Mutations in an antibody Fv directed at a Rhodobacterales Hpt domain

A histidine flanked by glutamates and a phenylalanine marked the helical site on the target, an Hpt domain-containing protein from Rhodobacterales. The binder was an antibody Fv. All structures and mutation effects came from computation, and none was measured experimentally.

Target sequence: MIDWARVTELRSEIGPSEFEAVVDLFLEEVEALLARLREKPSPDLYEEDLHFLKGCAANLGFRDLARLCLKSERLAVEGRAEEVDLQPIFENYENSRTAFLDGVAGLAAEDSTVRRA

Starting design: VH: QVQLQQSGPRLVRPSQTLSLTCAISGDPGYSVVPLWSWIRQSPSRGLEWLGRTYLYAGLGNDYAVSVKSRITVNPDTSRNQFTLQLNSVTPEDTALYYCAREARYLGSGHKVIFDYWGQGTLVTVSS VL: QSALTQPASVSGSPGQSITISCTGTSSDIGRHEYVNWYQQHPDKAPKVLLYEVSKRASGVSSRFSGSKSGNTASLTISGLQAEDQADYHCSSLASGRIWVFGGGTKLTVL

This is the structural model for those sequences.
């Protein structure tokens, strides 16, 4: 579901304080896109929308979400956008977000534990 | 910020494979989704986007229709670089080749630009 | 056979305004807002001027403006200056997740 090697690498490159701001920005963009897709599905835009979502997912280490987006993006590119089912993407995002935020909270707790001496 | 440094041969014989490497350095910034593209330029065709790669293999590369059957773009994350391979070249592939970062900026709506470019490599395909 | 059509050259005098057109199809310029303009001086890589049809990149003068109507995008440069003499390239995302460019326009400032 989550590529924790990627998440850990990203957090280490950015720094813990900056990492939180970057994560918030990515999740905000992803959630705005998903809200629009739920409210006003527009198959003629799936090619662009799924490509963007795939990039965001891959960058944050949401590995399974990125794979689902790739599959659906390929259908849209092949002229089969009307066959795309967004429901698995919505469900995977919610599960991935929960797992991600729980894991990130664990990383922050480890930082605090290291400082207790 | 980002610096892109190109390397590779400048003379390639017809029917051979053109291979170029782009090394990435500097501070990439983290409010962007980076993709890595090759673009070429000739007097007769102007700028021509060739293709792009992602950080992770298996997420699908995209290639221009005109070269799709002959092109491969590969990331090498361990060396922080990516490569272009263009097979079966002809004199029509003679051009100035650039690597570029294709950046999707978050929080800016539809901002997707080539914001950093390599120095360019003039490749001549001649016998 | 560039996918987007631009005039090969345009010219103007200092202080004048000029417009460079970029015509595509409903599969690219007419489809969405991923339409950019790049400026290229001799022996240099292109530099982004405009993105999202009309938004200026950081540090770009308000003399540069952009618009589109149907399948045609336009770059307008007002108050021409000598340093505006350069090549100008339009680009658009097209169907299939690919970028297409115009053939480029050489602007001469007389």
């Amino acid at each position: 579901m989550i590529d924790w090697a990627r998440v850990t690498e990203l957090r280490s490159e950015i720094g813990p304080s900056e990492f939180e701001a970057v994560v918030d920005l990515f999740l905000e963009e992803v959630e705005a896109l998903l809200a629009r897709l739920r409210e006003k599905p527009s198959p003629d835009l799936y090619e662009e929308d799924l490509h963007f979502l795939k990039g965001c997912a891959a960058n944050l280490g949401f590995r399974d979400l990125a794979r689902l987006c790739l599959k659906s993006e390929r259908l849209a590119v092949e002229g089969r956008a009307e066959e795309v089912d967004l429901q698995p993407i919505f469900e995977n995002y919610e599960n991935s977000r929960t797992a991600f935020l729980d894991g990130v909270a664990g990383l922050a707790a480890e930082d605090s534990t290291v400082r207790r001496a | 910020q980002v610096q892109l440094q190109q390397s590779g041969p400048r003379l390639v014989r017809p029917s051979q494979t053109l291979s170029l490497t782009c090394a990435i350095s500097g501070d990439p910034g983290y409010s962007v989704v980076p993709l890595w593209s090759w673009i070429r330029q000739s007097p007769s065709r102007g700028l021509e986007w060739l293709g792009r790669t992602y950080l992770y293999a298996g997420l699908g590369n995209d290639y221009a229709v005109s070269v799709k059957s002959r092109i491969t773009v590969n990331p090498d994350t361990s060396r922080n670089q990516f490569t272009l391979q263009l097979n079966s070249v002809t004199p029509e592939d003679t051009a100035l080749y650039y690597c570029a970062r294709e950046a999707r900026y978050l929080g800016s709506g539809h901002k997707v630009i080539f914001d950093y470019w390599g120095q360019g490599t003039l490749v001549t395909v001649s016998s | 056979q560039s996918a987007l059509t631009q005039p090969a050259s345009v010219s103007g005098s200092p202080g004048q305004s000029i417009t460079i057109s970029c015509t595509g199809t409903s599969s690219d310029i007419g489809r969405h807002e991923y339409v950019n303009w790049y400026q290229q001086h001799p022996d240099k890589a292109p530099k982004v001027l405009l993105y999202e049809v009309s938004k200026r990149a950081s540090g770009v003068s308000s003399r540069f403006s952009g618009s589109k109507s149907g399948n045609t995008a336009s770059l307008t440069i007002s108050g021409l200056q000598a340093e505006d003499q350069a090549d100008y390239h339009c680009s658009s995302l097209a169907s299939g997740r690919i970028w297409v460019f115009g053939g480029g326009t050489k602007l001469t400032v007389l």

Residues were numbered sequentially along each chain, not by an antibody scheme. At the start, the heavy-chain loops lay against target residues including F26, F52 and G55, while the light-chain loops met E47, E48 and the histidine, H51. Each step was compared with the incumbent, the best design up to that point.

Step 1. Heavy-chain L35E and light-chain H32R together came out ahead in the prediction, and both were carried forward. In CDR-H1, a leucine that had only grazed target H51 became a glutamate hydrogen-bonded to it. In CDR-L1, marginal contact with target E48 became a salt bridge. Both new side chains suited their polar partners, but their contributions could not be separated.

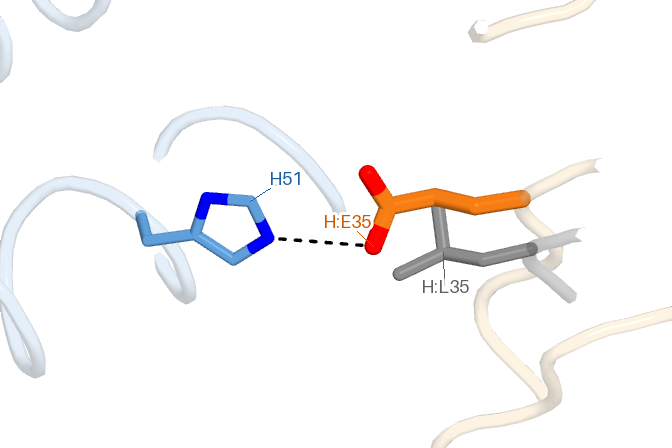
Heavy-chain L35E is shown beside target H51, with the old side chain gray, the new one orange and the target blue. Dashes in these pictures mark polar contacts in a single prediction; only those that persist from model to model count as bonds in the text.

Step 2. Heavy-chain V33Y made predicted binding far weaker and was discarded. The CDR-H1 valine had nestled against target F26, G55 and C56, whereas tyrosine kept only G55. The surface over this glycine probably accommodated a compact side chain much better than a large ring.

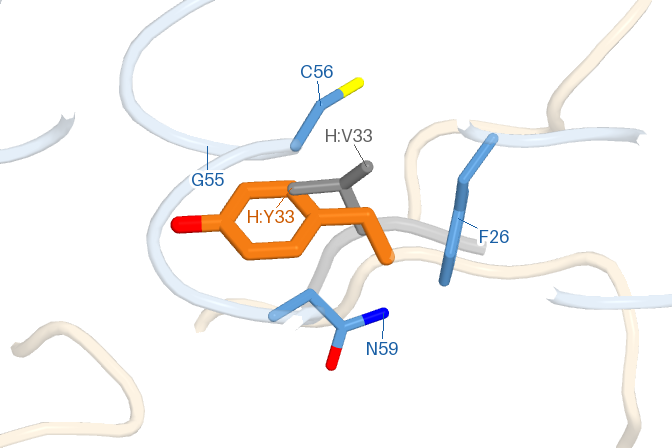
Heavy-chain V33Y is shown with target F26, G55, C56 and N59.

Step 3. Heavy-chain Y56S left predicted binding about the same, so the incumbent stayed. The CDR-H2 tyrosine had rested against target R6 and hydrogen-bonded to it, while serine made no lasting target contact. The interaction with R6 apparently contributed little.

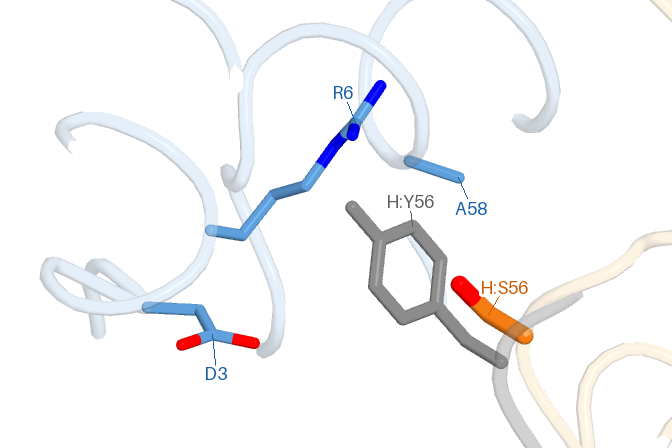
Heavy-chain Y56S is shown with target D3, R6 and A58.

Step 4. Light-chain V35I was computed to be neutral and was not adopted. Neither side chain at this CDR-L1 position made persistent contact with the target, consistent with the small effect of one extra carbon.

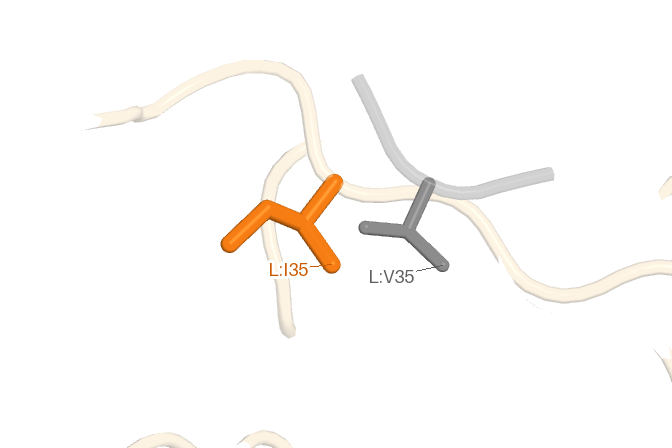
Light-chain V35I is shown, with no target residue near enough to draw.

Step 5. Heavy-chain L106G was computed to be highly unfavorable, and leucine was retained. This CDR-H3 side chain had lain across target L25, F26, E29 and F52, whereas glycine merely brushed E29. The Fv also shifted on the target, with heavy-chain Y54 leaving target K54 and G55 for a hydrogen bond to H51. The leucine therefore appeared to be a hydrophobic anchor, although the flexibility of glycine may have added to the loss.

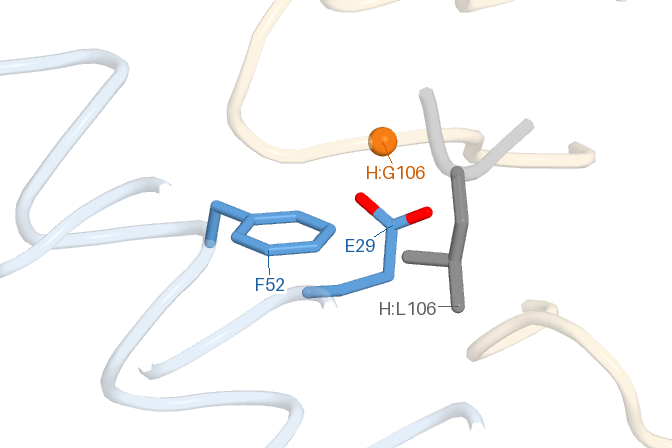
Heavy-chain L106G is shown with target E29 and F52, the earlier binder superimposed on the new pose.

Step 6. Light-chain R97I was expected to give a stronger binder and entered the incumbent. The CDR-L3 arginine had contacted target E47 and H51, with a hydrogen bond to the latter. Isoleucine kept only the packing against H51, but heavy-chain E35 and R52 now also pressed against that histidine. Closer enclosure of H51 may have outweighed the hydrogen bonds lost here and at target R6 and E47.

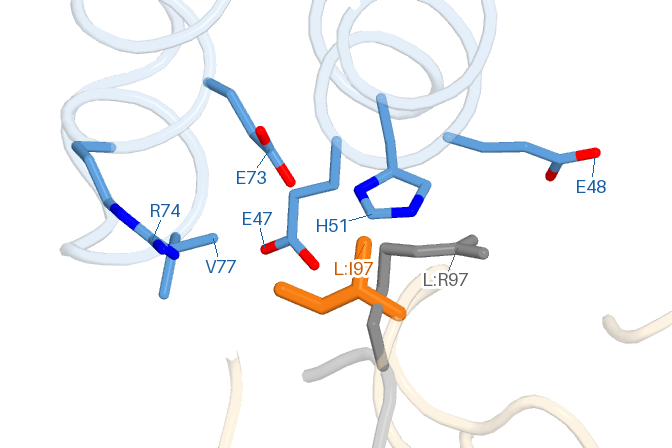
Light-chain R97I is shown with target E47, E48, H51, E73, R74 and V77.

Step 7. Heavy-chain R104W strengthened predicted binding and was carried forward. The CDR-H3 arginine had hydrogen-bonded to target H51, whereas tryptophan lay against both H51 and F52. Its broad indole plausibly suited these neighboring rings better than a flexible, charged side chain. Elsewhere, light-chain I97 gained contact with target E48, and polar links to target R74 disappeared.

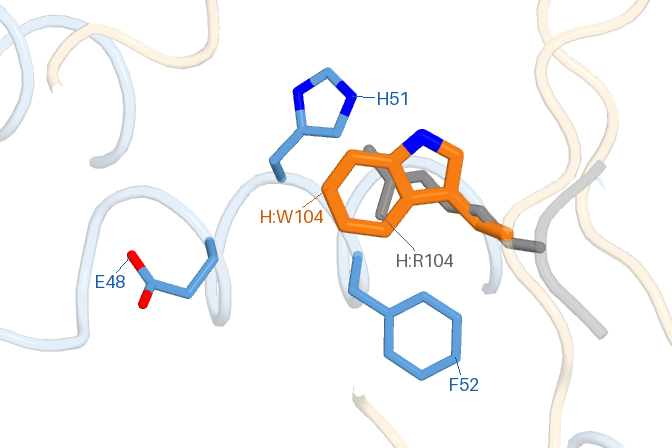
Heavy-chain R104W is shown with target E48, H51 and F52.

Step 8. Light-chain I97P came out level in the prediction, and isoleucine remained. Proline preserved contact with target H51 but gave up E47 and E48, while light-chain S95 gained a hydrogen bond to E47. Either that bond compensated, or packing against the glutamates mattered little.

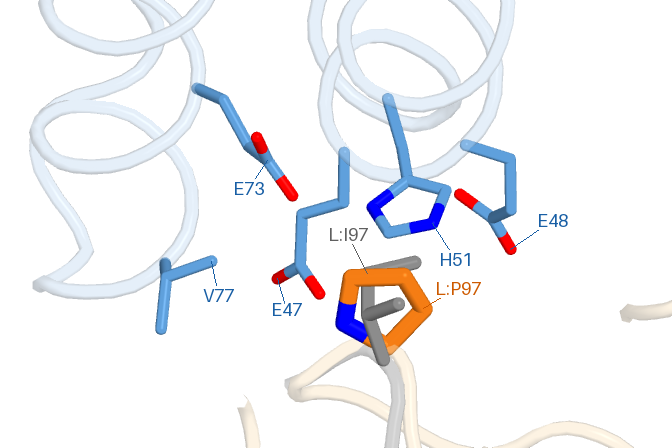
Light-chain I97P is shown with target E47, E48, H51, E73 and V77.

Step 9. Heavy-chain Y105A made no appreciable difference to predicted binding and was not kept. Tyrosine and alanine alike only skimmed target F52. Despite lying between two closely engaged CDR-H3 residues, this ring seemed dispensable, though new polar contacts from light-chain R31 and R32 could have masked a small cost.

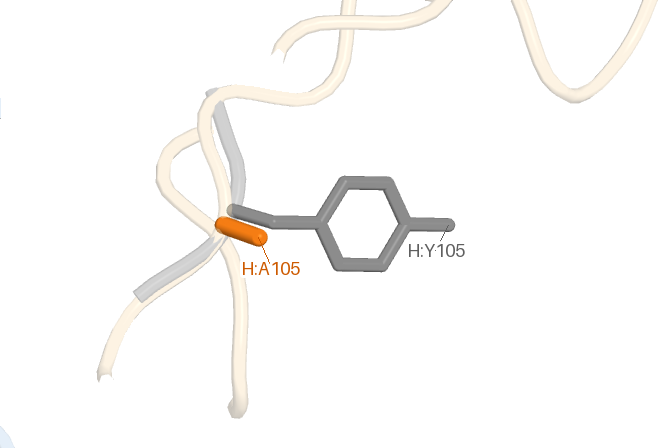
Heavy-chain Y105A is shown, with no target residue within drawing range.

Step 10. Heavy-chain W104H and Y105L together came out far behind in the prediction and were dropped. Histidine scarcely reached target H51 and F52, which tryptophan had covered, and leucine lost the tyrosine's faint contact with F52. Since position 105 had tolerated alanine, loss of the indole was the likelier cause, but neither mutation was tested alone.

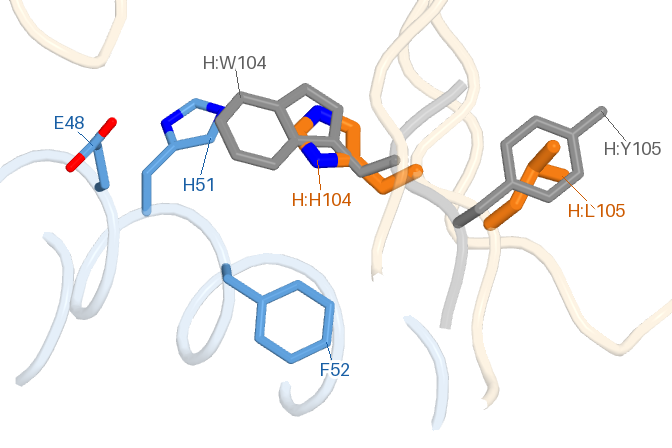
Heavy-chain W104H and Y105L are shown with target E48, H51 and F52.

Step 11. Heavy-chain Y54E was computed to be roughly neutral, leaving the incumbent in place. The CDR-H2 tyrosine had leaned on target K54 and G55. Glutamate only grazed target A58 and formed no salt bridge with the lysine. New packing between heavy-chain L59 and target L70 may have offset the loss.

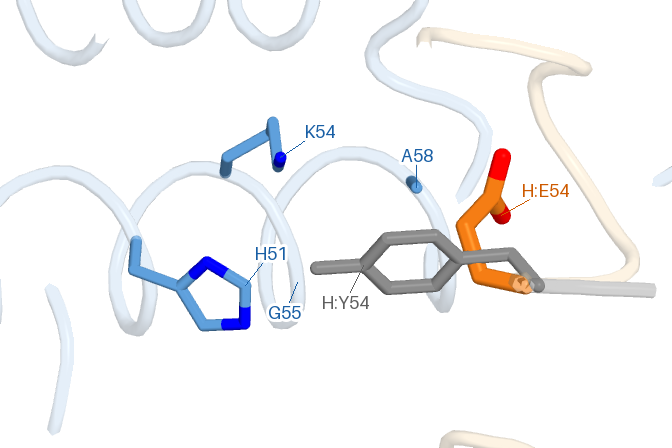
Heavy-chain Y54E is shown with target H51, K54, G55 and A58.

Step 12. Light-chain I97F was expected to give a weaker binder and was set aside. Phenylalanine touched target E47, E48 and H51 just as isoleucine had, so the contacts did not explain the decline. The rigid aromatic ring possibly fitted this space less well.

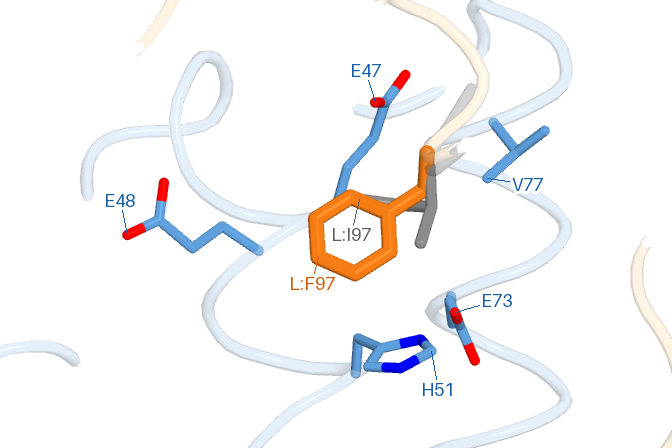
Light-chain I97F is shown with target E47, E48, H51, E73 and V77.

Step 13. Light-chain G96T and I97L left predicted binding essentially unchanged, and neither was adopted. Threonine kept the glycine's backbone hydrogen bond to target E47 and added contact with V77. Leucine retained the partners of isoleucine and also reached target E73 and V77. This wider footprint brought no evident benefit.

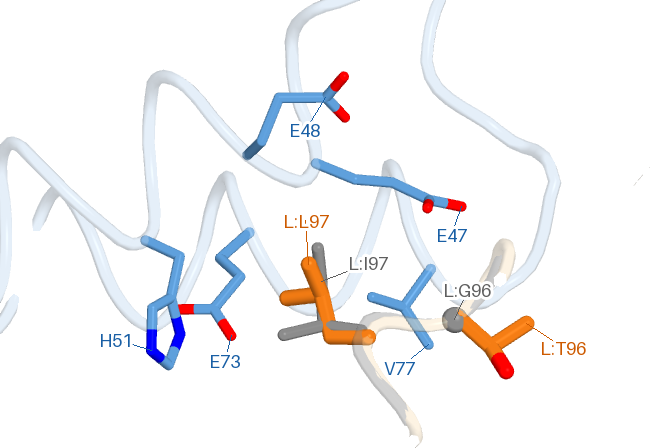
Light-chain G96T and I97L are shown with target E47, E48, H51, E73 and V77.

Step 14. Heavy-chain S31F with light-chain R32G came out about even in the prediction, so the incumbent stood. Phenylalanine settled against target V22 and L25, where serine had hardly reached L25, while glycine removed the salt bridge to target E48. A hydrophobic gain may have canceled an electrostatic loss, or both effects may have been small.

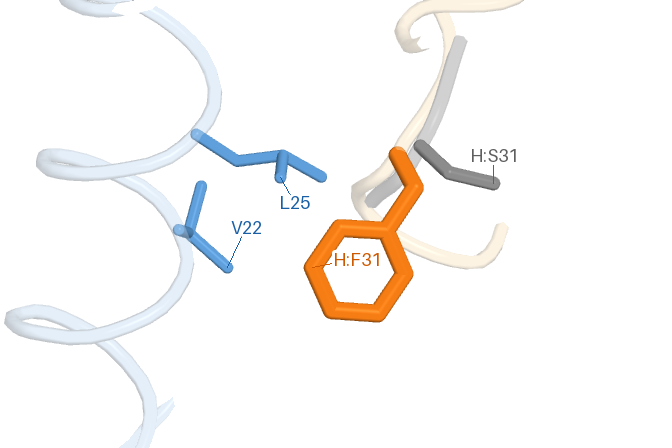
Heavy-chain S31F is shown with target V22 and L25.

The best design was the incumbent established at step 7, carrying heavy-chain L35E and R104W and light-chain H32R and R97I. It was expected to be a far stronger binder than the starting Fv, and its interface was modeled with confidence.

Final design: VH: QVQLQQSGPRLVRPSQTLSLTCAISGDPGYSVVPEWSWIRQSPSRGLEWLGRTYLYAGLGNDYAVSVKSRITVNPDTSRNQFTLQLNSVTPEDTALYYCAREAWYLGSGHKVIFDYWGQGTLVTVSS VL: QSALTQPASVSGSPGQSITISCTGTSSDIGRREYVNWYQQHPDKAPKVLLYEVSKRASGVSSRFSGSKSGNTASLTISGLQAEDQADYHCSSLASGIIWVFGGGTKLTVL

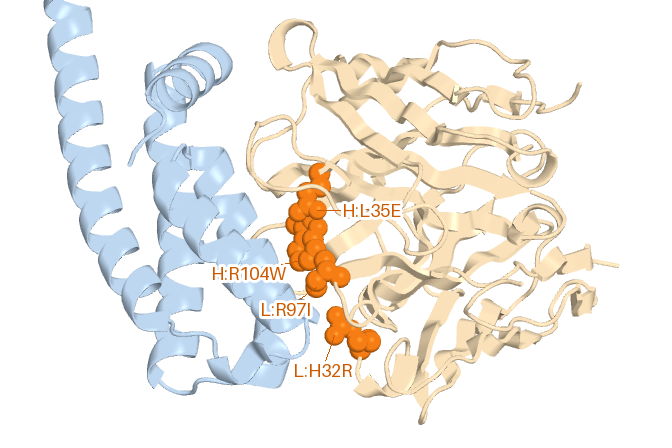
The final complex is shown with the target pale blue, the binder pale orange and the side chains that differ from the start as orange spheres.

Overall, the predictions favored close packing around target H51, F52 and F26. That meant a large aromatic at heavy-chain 104, a hydrophobic leucine at heavy-chain 106, a compact valine at heavy-chain 33, and a nonpolar, nonaromatic residue at light-chain 97. Heavy-chain E35 facing target H51 and light-chain R32 facing target E48 were favored as a pair, while the tyrosines at heavy-chain 54, 56 and 105 were individually replaceable. The predictions argued against bulky rings at heavy-chain 33 or light-chain 97, against removing the side chain at heavy-chain 106, and against shrinking heavy-chain 104 and 105 together.